Designing a minibinder for AP complex subunit sigma

The target is AP complex subunit sigma from Decapoda.

Target sequence: MMHYLLIASKSGNIQFSHYFTYITPSSRTPIEARVITKCLGAEKDACHFLEDGDHTLIFRWFGPCLFIVAADHTENEIMIYEFLSLYVGALHRYFGKFSERHVLLNIDRLHMVLEEMVVGGELVESSIRNALTPIQVLDTVSSR

Starting binder sequence: HKEELKKEQIKRLIRYIKMALKALKKLIRDAIKGAKKPPTAKEFQDVIGLIILYSQRIINVINQ

Modelled complex:
Amino acid sequence: MMHYLLIASKSGNIQFSHYFTYITPSSRTPIEARVITKCLGAEKDACHFLEDGDHTLIFRWFGPCLFIVAADHTENEIMIYEFLSLYVGALHRYFGKFSERHVLLNIDRLHMVLEEMVVGGELVESSIRNALTPIQVLDTVSSR
Amino acid sequence: HKEELKKEQIKRLIRYIKMALKALKKLIRDAIKGAKKPPTAKEFQDVIGLIILYSQRIINVINQ
């Protein structure tokens, strides 16, 4: 089961967080700071998996953005590694060109795409087209 | 704590429903006031479909 997904800048500033399991708001900032620092300290091309207490951290760079998922130690790390490609692929298809500015300006859309793909911390929709359909409908009817 | 996660999920879904309702109000206004491009039946069906989708997800969250 996935517990949370974070997006951070190269400088370590958090840009987006989504929690699949409840963590009290007062605990979130220390967790985010620790996790981002750990992943930034790893060599960019040498390591994609780290331990953090009861969680495994799976992280990847997509351009200037660091994507991090925390999951149970029993979870399939390679599946989560590939899920990040699917999620970024969905964001690329939705925005055309994905960038740090798109993250900061489009927080609701990042949540909506995740919520179409992941339910209860489990990947339930691996089709990018299917994941984007409700969001594209909403955009179409909102823009008329 | 599980109930607190459900509350977070429901708050986002309510926000999504509010977006769809705003779009529905615009479709109704354009249909009544005689817009330059009148709304189609498909546009109404699409926005109503979103409201149903997000409402069903709220029900599913409550029943977890």

All structures and binding outcomes here are computed predictions, not measurements.

True or false: D30Y makes little difference to predicted binding compared with the parent, the best design so far. False; binding is predicted to deteriorate sharply. In the starting design, D30 on the binder's first helix forms a salt bridge with the target's R144. Tyrosine is bulky and neutral, so the missing negative charge is a plausible cause, though the variant cannot be placed reliably on the target. D30 stays.

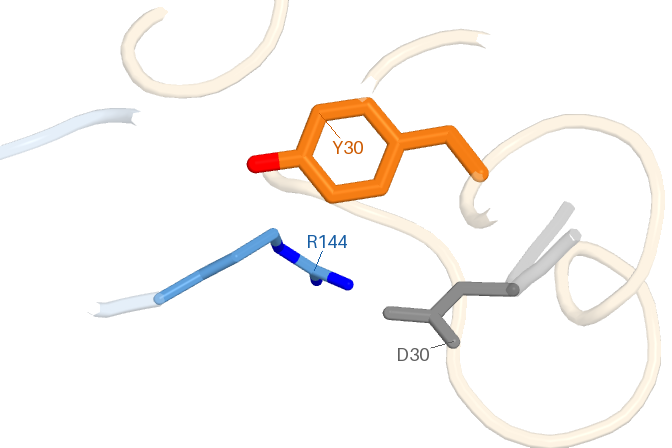
D30Y laid onto the parent's pose near target R144, with the old side chain gray, the new one orange and the target residue blue. Each close-up shows one of several predicted models, with close polar atoms joined by dashes; the discussion ignores those that don't recur across predictions.

Gain, loss or no change from L5I? Essentially no change is predicted, and the parent stands. L5, early in the first helix, rests against target T21 and Y22, while isoleucine also reaches the neighboring Y19 and F20. These two hydrophobic side chains are the same size, and touching more residues apparently adds little by itself.

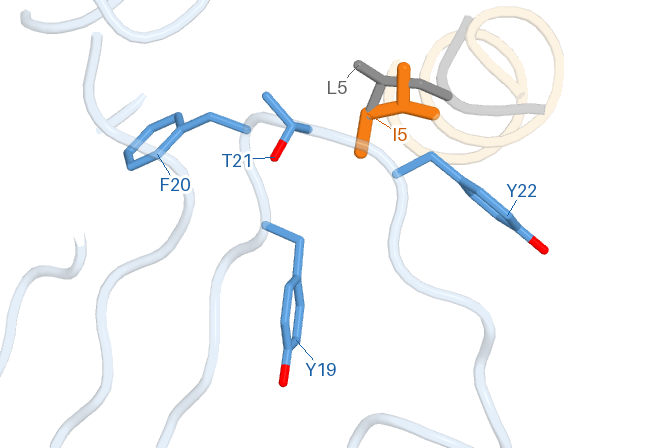
L5I beside target Y19, F20, T21 and Y22.

Which better describes the D30W variant, a stronger binder than the parent or a weaker one? A far weaker one, by prediction, so it is dropped. Its position on the target is uncertain, but tryptophan, like tyrosine, cannot replace the salt bridge to target R144. Aromatic rings can stack against arginine, yet here they seem a poor substitute for an opposite charge.

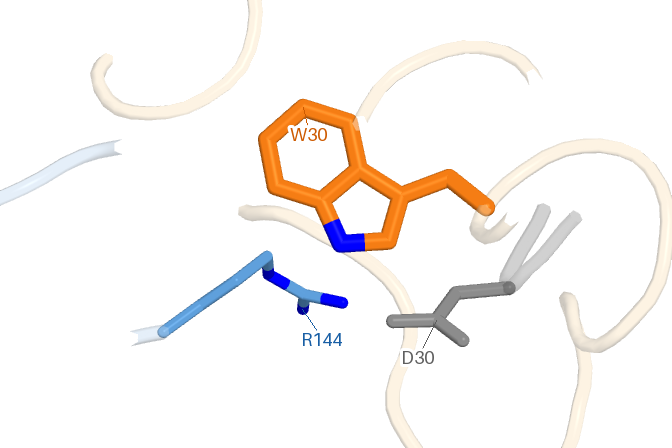
D30W laid onto the parent's pose, with target R144.

Might you tell me whether M19I/A20F/P38Q weakens the binder? Yes, predicted binding is weaker, and the parent is kept. In the parent's first helix, M19 lies against target L138 and A20 just grazes it, while P38 in the binder's loop brushes target R144. The variant has no dependable modelled arrangement, and any of these edits could be responsible.

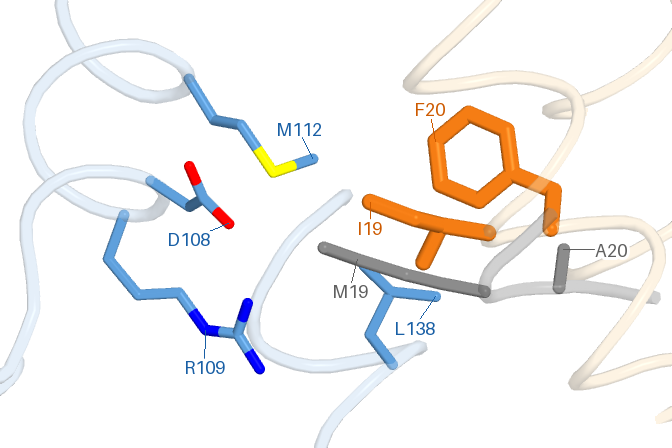
M19I and A20F with target D108, R109, M112 and L138.

True or false: M19I alone leaves predicted binding much as it was. False; it is computed to be weaker, so this edit hurts without its companions and M19 stays. The new contacts are uncertain. Isoleucine branches next to the backbone, and may suit this helical site beside target L138 less well than flexible methionine does.

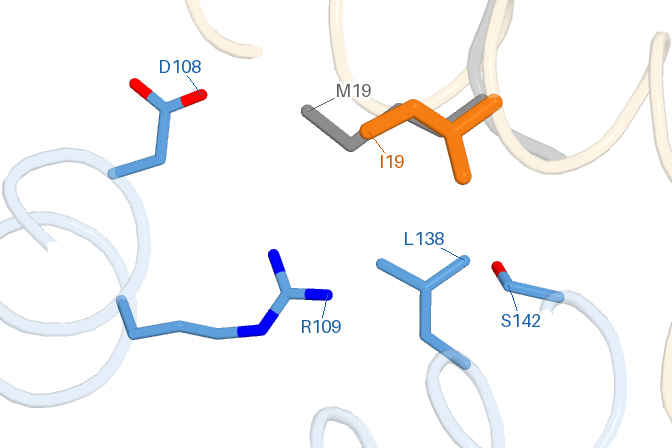
M19I with target D108, R109, L138 and S142.

Does L53K bring a gain, a loss or no change? A large predicted gain. L53, on the binder's second helix, leans on target P134, whereas lysine forms a salt bridge with target E116, an acid already paired with binder R57. More positive charge probably suits this spot. Elsewhere, binder M19 picks up target M112, and binder K26 and L27 settle against target V141 as binder V47 eases away from it. This variant becomes the parent.

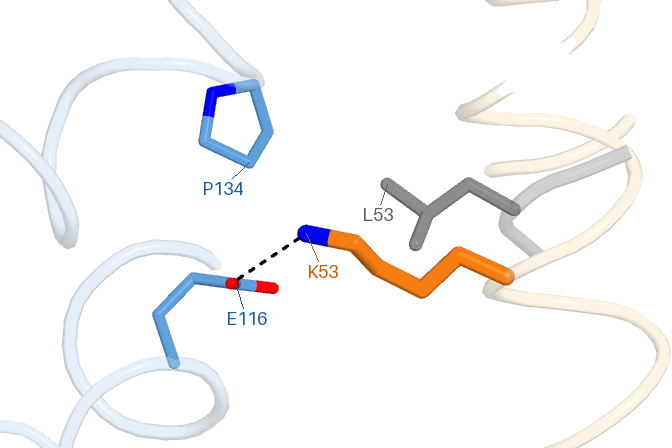
L53K with target E116 and P134.

Is the E43Q variant a stronger binder than this parent, or a weaker one? It is predicted to be much weaker and is set aside. E43, on the second helix, makes a salt bridge with target R144, which glutamine reduces to a hydrogen bond. Since their shapes are so similar, charge is the likely difference, although binder H1 also loses a backbone hydrogen bond to target Y22, and binder M19 loses touch with target D108.

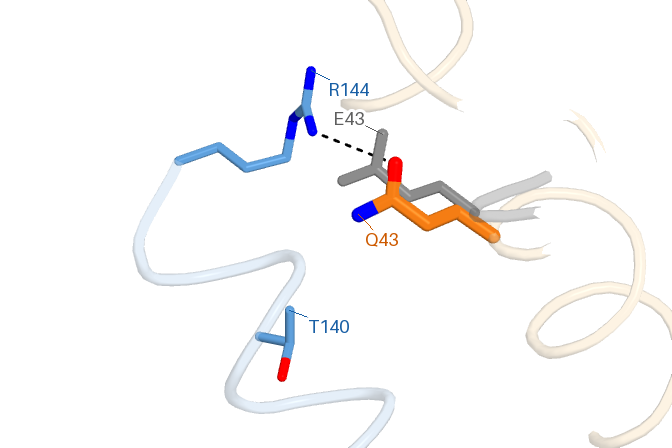
E43Q with target T140 and R144.

Would you say that R12Y/A23S/V47T makes a weaker binder? Yes, far weaker in the prediction, and none of it is kept. On the first helix, R12 lies against target H111 and pairs with target E115; tyrosine only skims H111. Binder S23 still meets target V141, and T47 on the second helix remains as marginal as valine was. Binder Y16 also loses its hydrogen bond to E115. The lost bonds to that acid look suspicious, but the edits are not separated here.

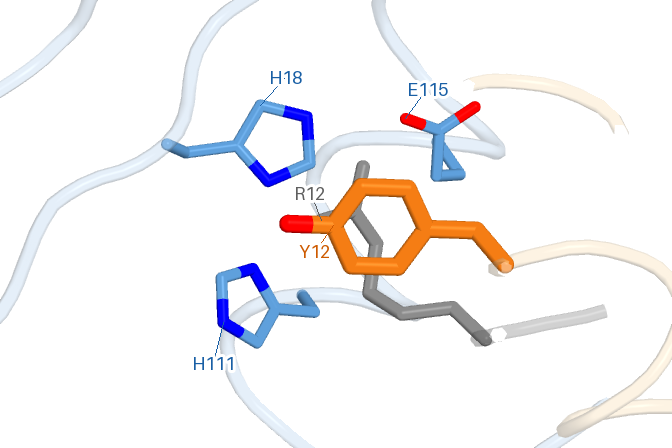
R12Y with target H18, H111 and E115.

True or false: A23V changes predicted binding very little. False; modelled binding deteriorates, so alanine stays. Both side chains sit against target V141 from the first helix, and the only contact lost is the distant hydrogen bond between binder H1 and target Y22. The contacts do not really explain this result; valine may crowd the site or suit the helix less well.

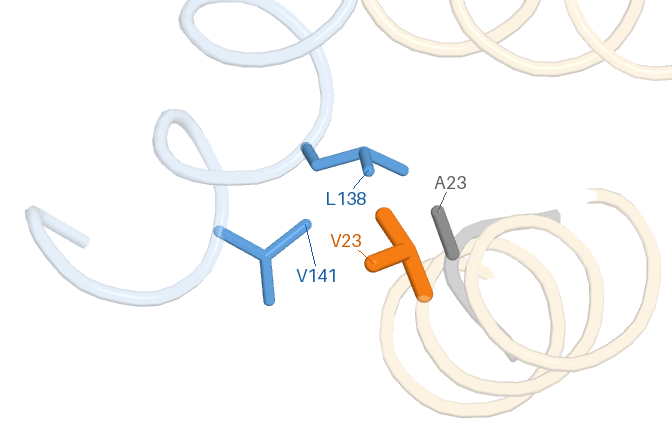
A23V with target L138 and V141.

Gain, loss or no change from L5D/K26N/D30L? A large predicted loss, leaving the parent in place. Binder D5 still touches target T21 and Y22 and adds a hydrogen bond to the Y22 backbone. Farther along the first helix, N26 gives up lysine's contacts with target V141 and R144, and L30 touches R144 without a salt bridge. That echoes the earlier replacements of D30, though all three edits may contribute.

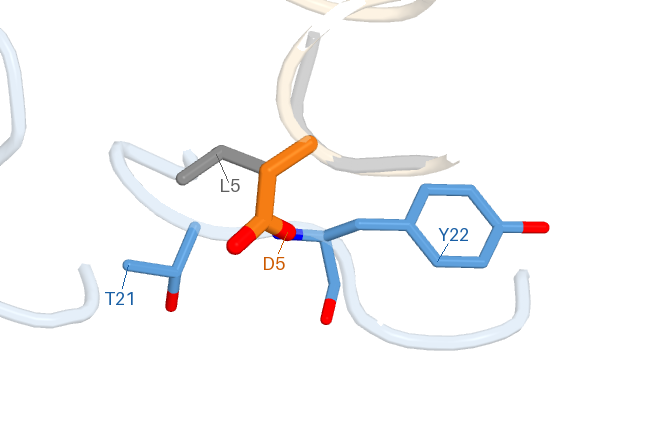
L5D with target T21 and Y22, the parent laid onto the variant's pose.

Which better describes the L5F variant, stronger or weaker than the parent? Stronger, as predicted, and it becomes the new parent. In the outgoing parent, L5 contacts target Y19, T21 and Y22; phenylalanine contacts target F20, T21 and Y22. Since isoleucine made no real difference here, the benefit probably comes from laying a broad, flat ring against this largely aromatic stretch.

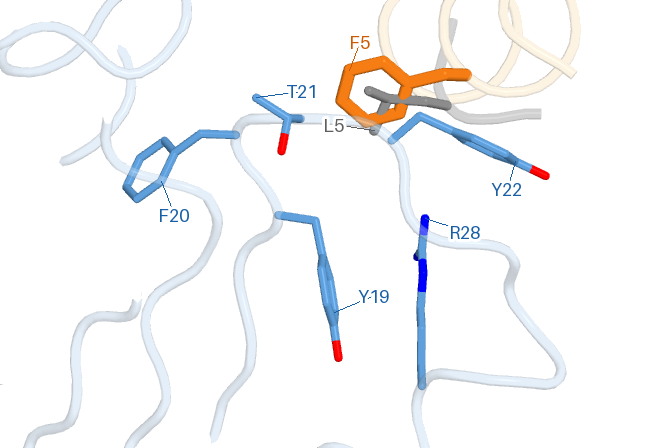
L5F with target Y19, F20, T21, Y22 and R28.

I wonder whether F5W/Y16F/M19L weakens the binder? It is predicted to bind more strongly, in fact, and all three first-helix edits carry forward. W5 spans target Y19 through Y22. F16 gives up tyrosine's hydrogen bond to target E115 but lies against target H111, M112 and E115. L19 keeps target D108 and L138 while releasing M112, and binder R12 shifts from target H111 to H18. No single edit can take the credit, though leucine is evidently acceptable at position 19 in this company.

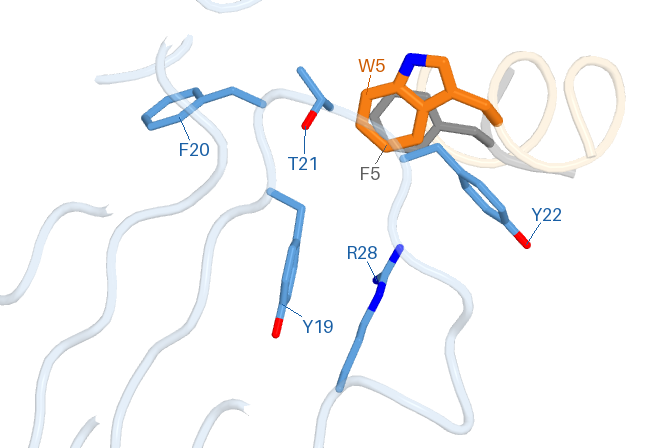
F5W with target Y19, F20, T21, Y22 and R28.

True or false: compared with the parent, K37D changes predicted binding very little. True; the two are computed to bind about equally, and K37 is retained. This binder loop residue hydrogen-bonds to target R144 through the backbone, and aspartate preserves that bond. A contact that does not need the binder's side chain may explain why even a charge reversal is tolerated.

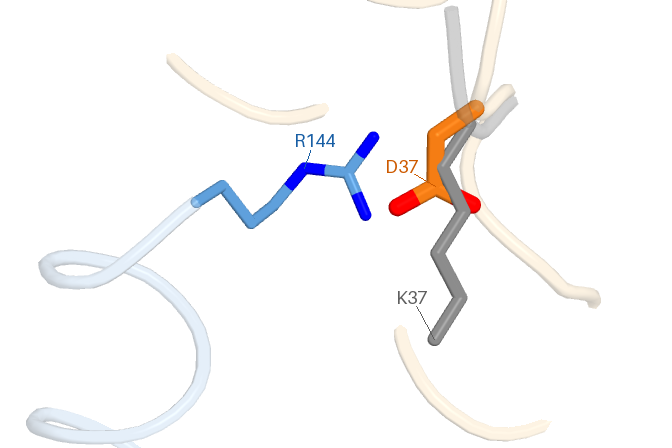
K37D with target R144.

Should we expect a gain, a loss or no change from Y54K? The prediction is a loss, so tyrosine stays. Y54, on the second helix, rests on target M112, and lysine trades that for a salt bridge with target E116. Binder E8 also loses its salt bridge to target R28. With binder K53 and R57 already engaging E116, another positive charge may be worth less than a ring against methionine.

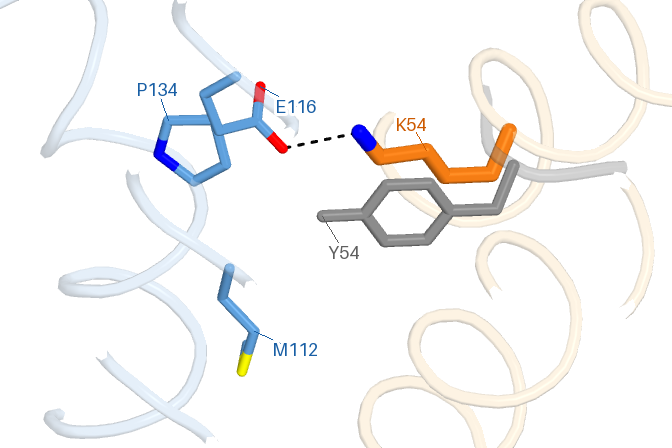
Y54K with target M112, E116 and P134.

Does L50A give a stronger binder than the parent, or a weaker one? A much weaker one is predicted, and the edit is discarded. From the second helix, L50 nestles among target P134, V137 and L138. No trustworthy placement emerges for the variant, but alanine's methyl group is probably too short to cover this hydrophobic patch.

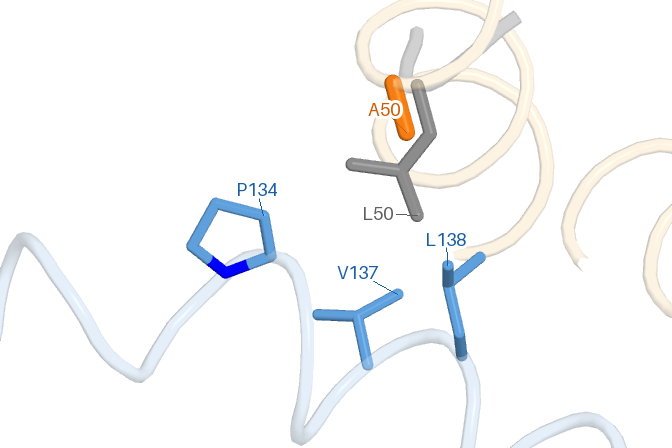
L50A with target P134, V137 and L138.

Could you tell me whether W5L/F16L/K37V makes the binder weaker? Yes, predicted binding falls steeply, and the parent holds. Of tryptophan's target contacts, binder L5 keeps only Y22; of phenylalanine's, binder L16 keeps only M112. V37 preserves the backbone bond to target R144, but hydrogen bonds from binder E4 to target Y22 and from binder R12 to target H18 disappear. Losing the rings is the likeliest explanation, with each edit's share unknown.

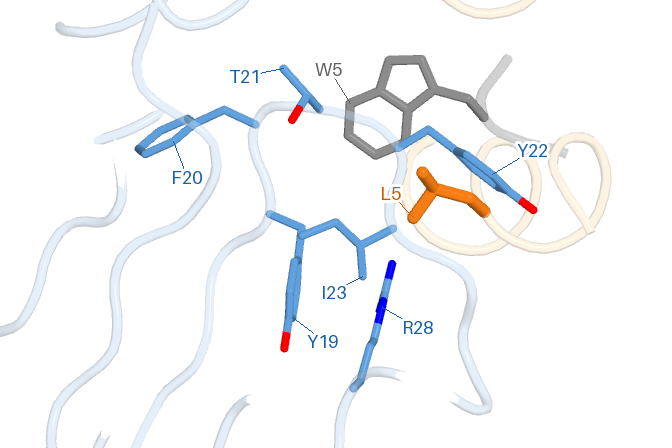
W5L with target Y19, F20, T21, Y22, I23 and R28.

True or false: R12V/L27P/Y54F hardly alters predicted binding. False; it is modelled as weaker, and the variant is not adopted. V12 loses arginine's hydrogen bonds to target H18 and Y19 and its salt bridge to target E115. P27 touches target S142 instead of V141 and R144, while F54 still rests on target M112. Proline may also distort the first helix, which would fit binder L19, A23 and K26 losing contacts, but the causes cannot be untangled.

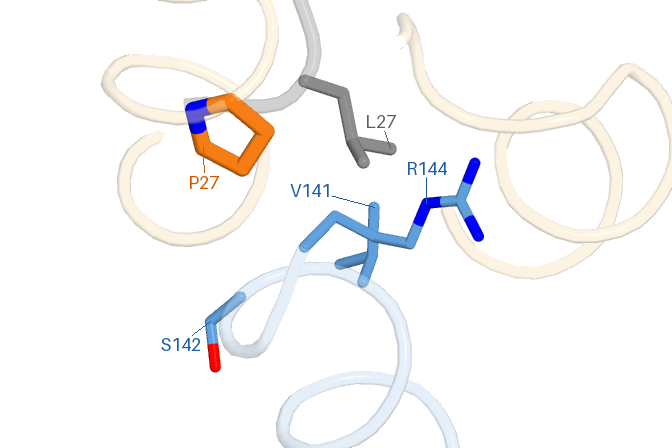
L27P with target V141, S142 and R144, the parent laid onto the variant's pose.

Gain, loss or no change from A23S? No appreciable change is predicted, and alanine is kept. Serine meets target V141 just as alanine does. Taken with A23V, this suggests that smallness matters more here than hydrophobicity. It also points toward R12Y or V47T in the earlier loss involving A23S, although the parent has since changed.

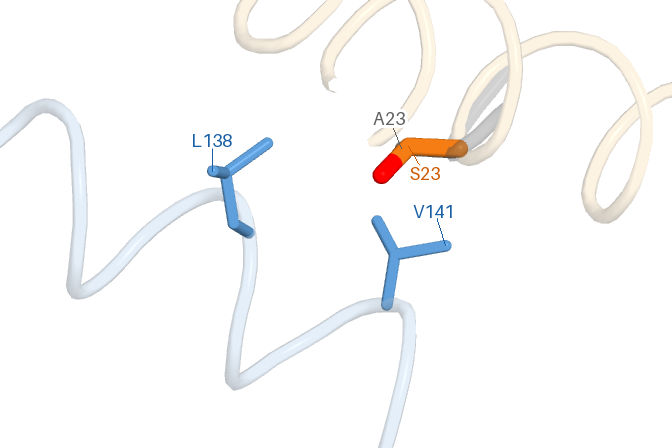
A23S with target L138 and V141.

The best design overall carries L5W/Y16F/M19L/L53K relative to the start. It is predicted to bind far better, and its interface is modelled with confidence.

Final binder sequence: HKEEWKKEQIKRLIRFIKLALKALKKLIRDAIKGAKKPPTAKEFQDVIGLIIKYSQRIINVINQ

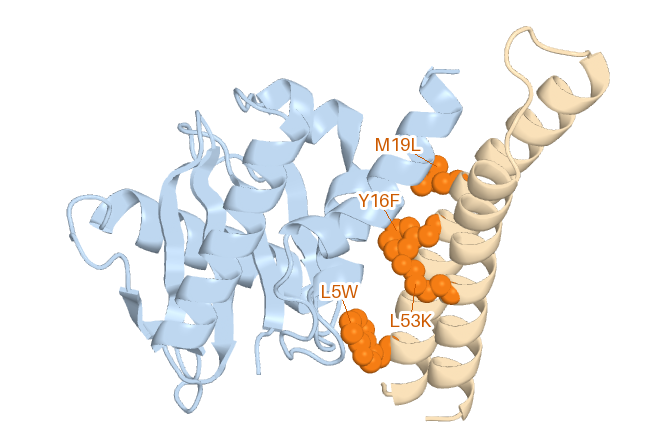
The whole final complex, with the target pale blue, the binder pale orange and the side chains that differ from the start as orange spheres.

What, then, does this target want from a binder? The predictions favor matched charges: acids at binder positions 30 and 43 for target R144, and lysine at 53, alongside binder R57, for target E116. Arginine at binder position 12, facing target E115 and H18, also looks useful, though it is only ever replaced together with other edits.

For hydrophobic contact, the predictions favor an aromatic ring at binder position 5 against target Y19 through Y22, leucine at 50 against target P134, V137 and L138, and a ring at 54, and probably at 16, against target M112. Binder position 19 accommodates methionine or leucine, and 23 suits a small residue such as alanine or serine. Position 37, which makes a backbone contact, tolerates either charge.

The predictions argue against neutralizing the acids around target R144, trimming binder L50 to alanine, or placing side chains that branch next to the backbone at binder positions 19 and 23. They also caution against assuming that every new salt bridge helps: lysine reaches target E116 from either 53 or 54, but is favored only at 53.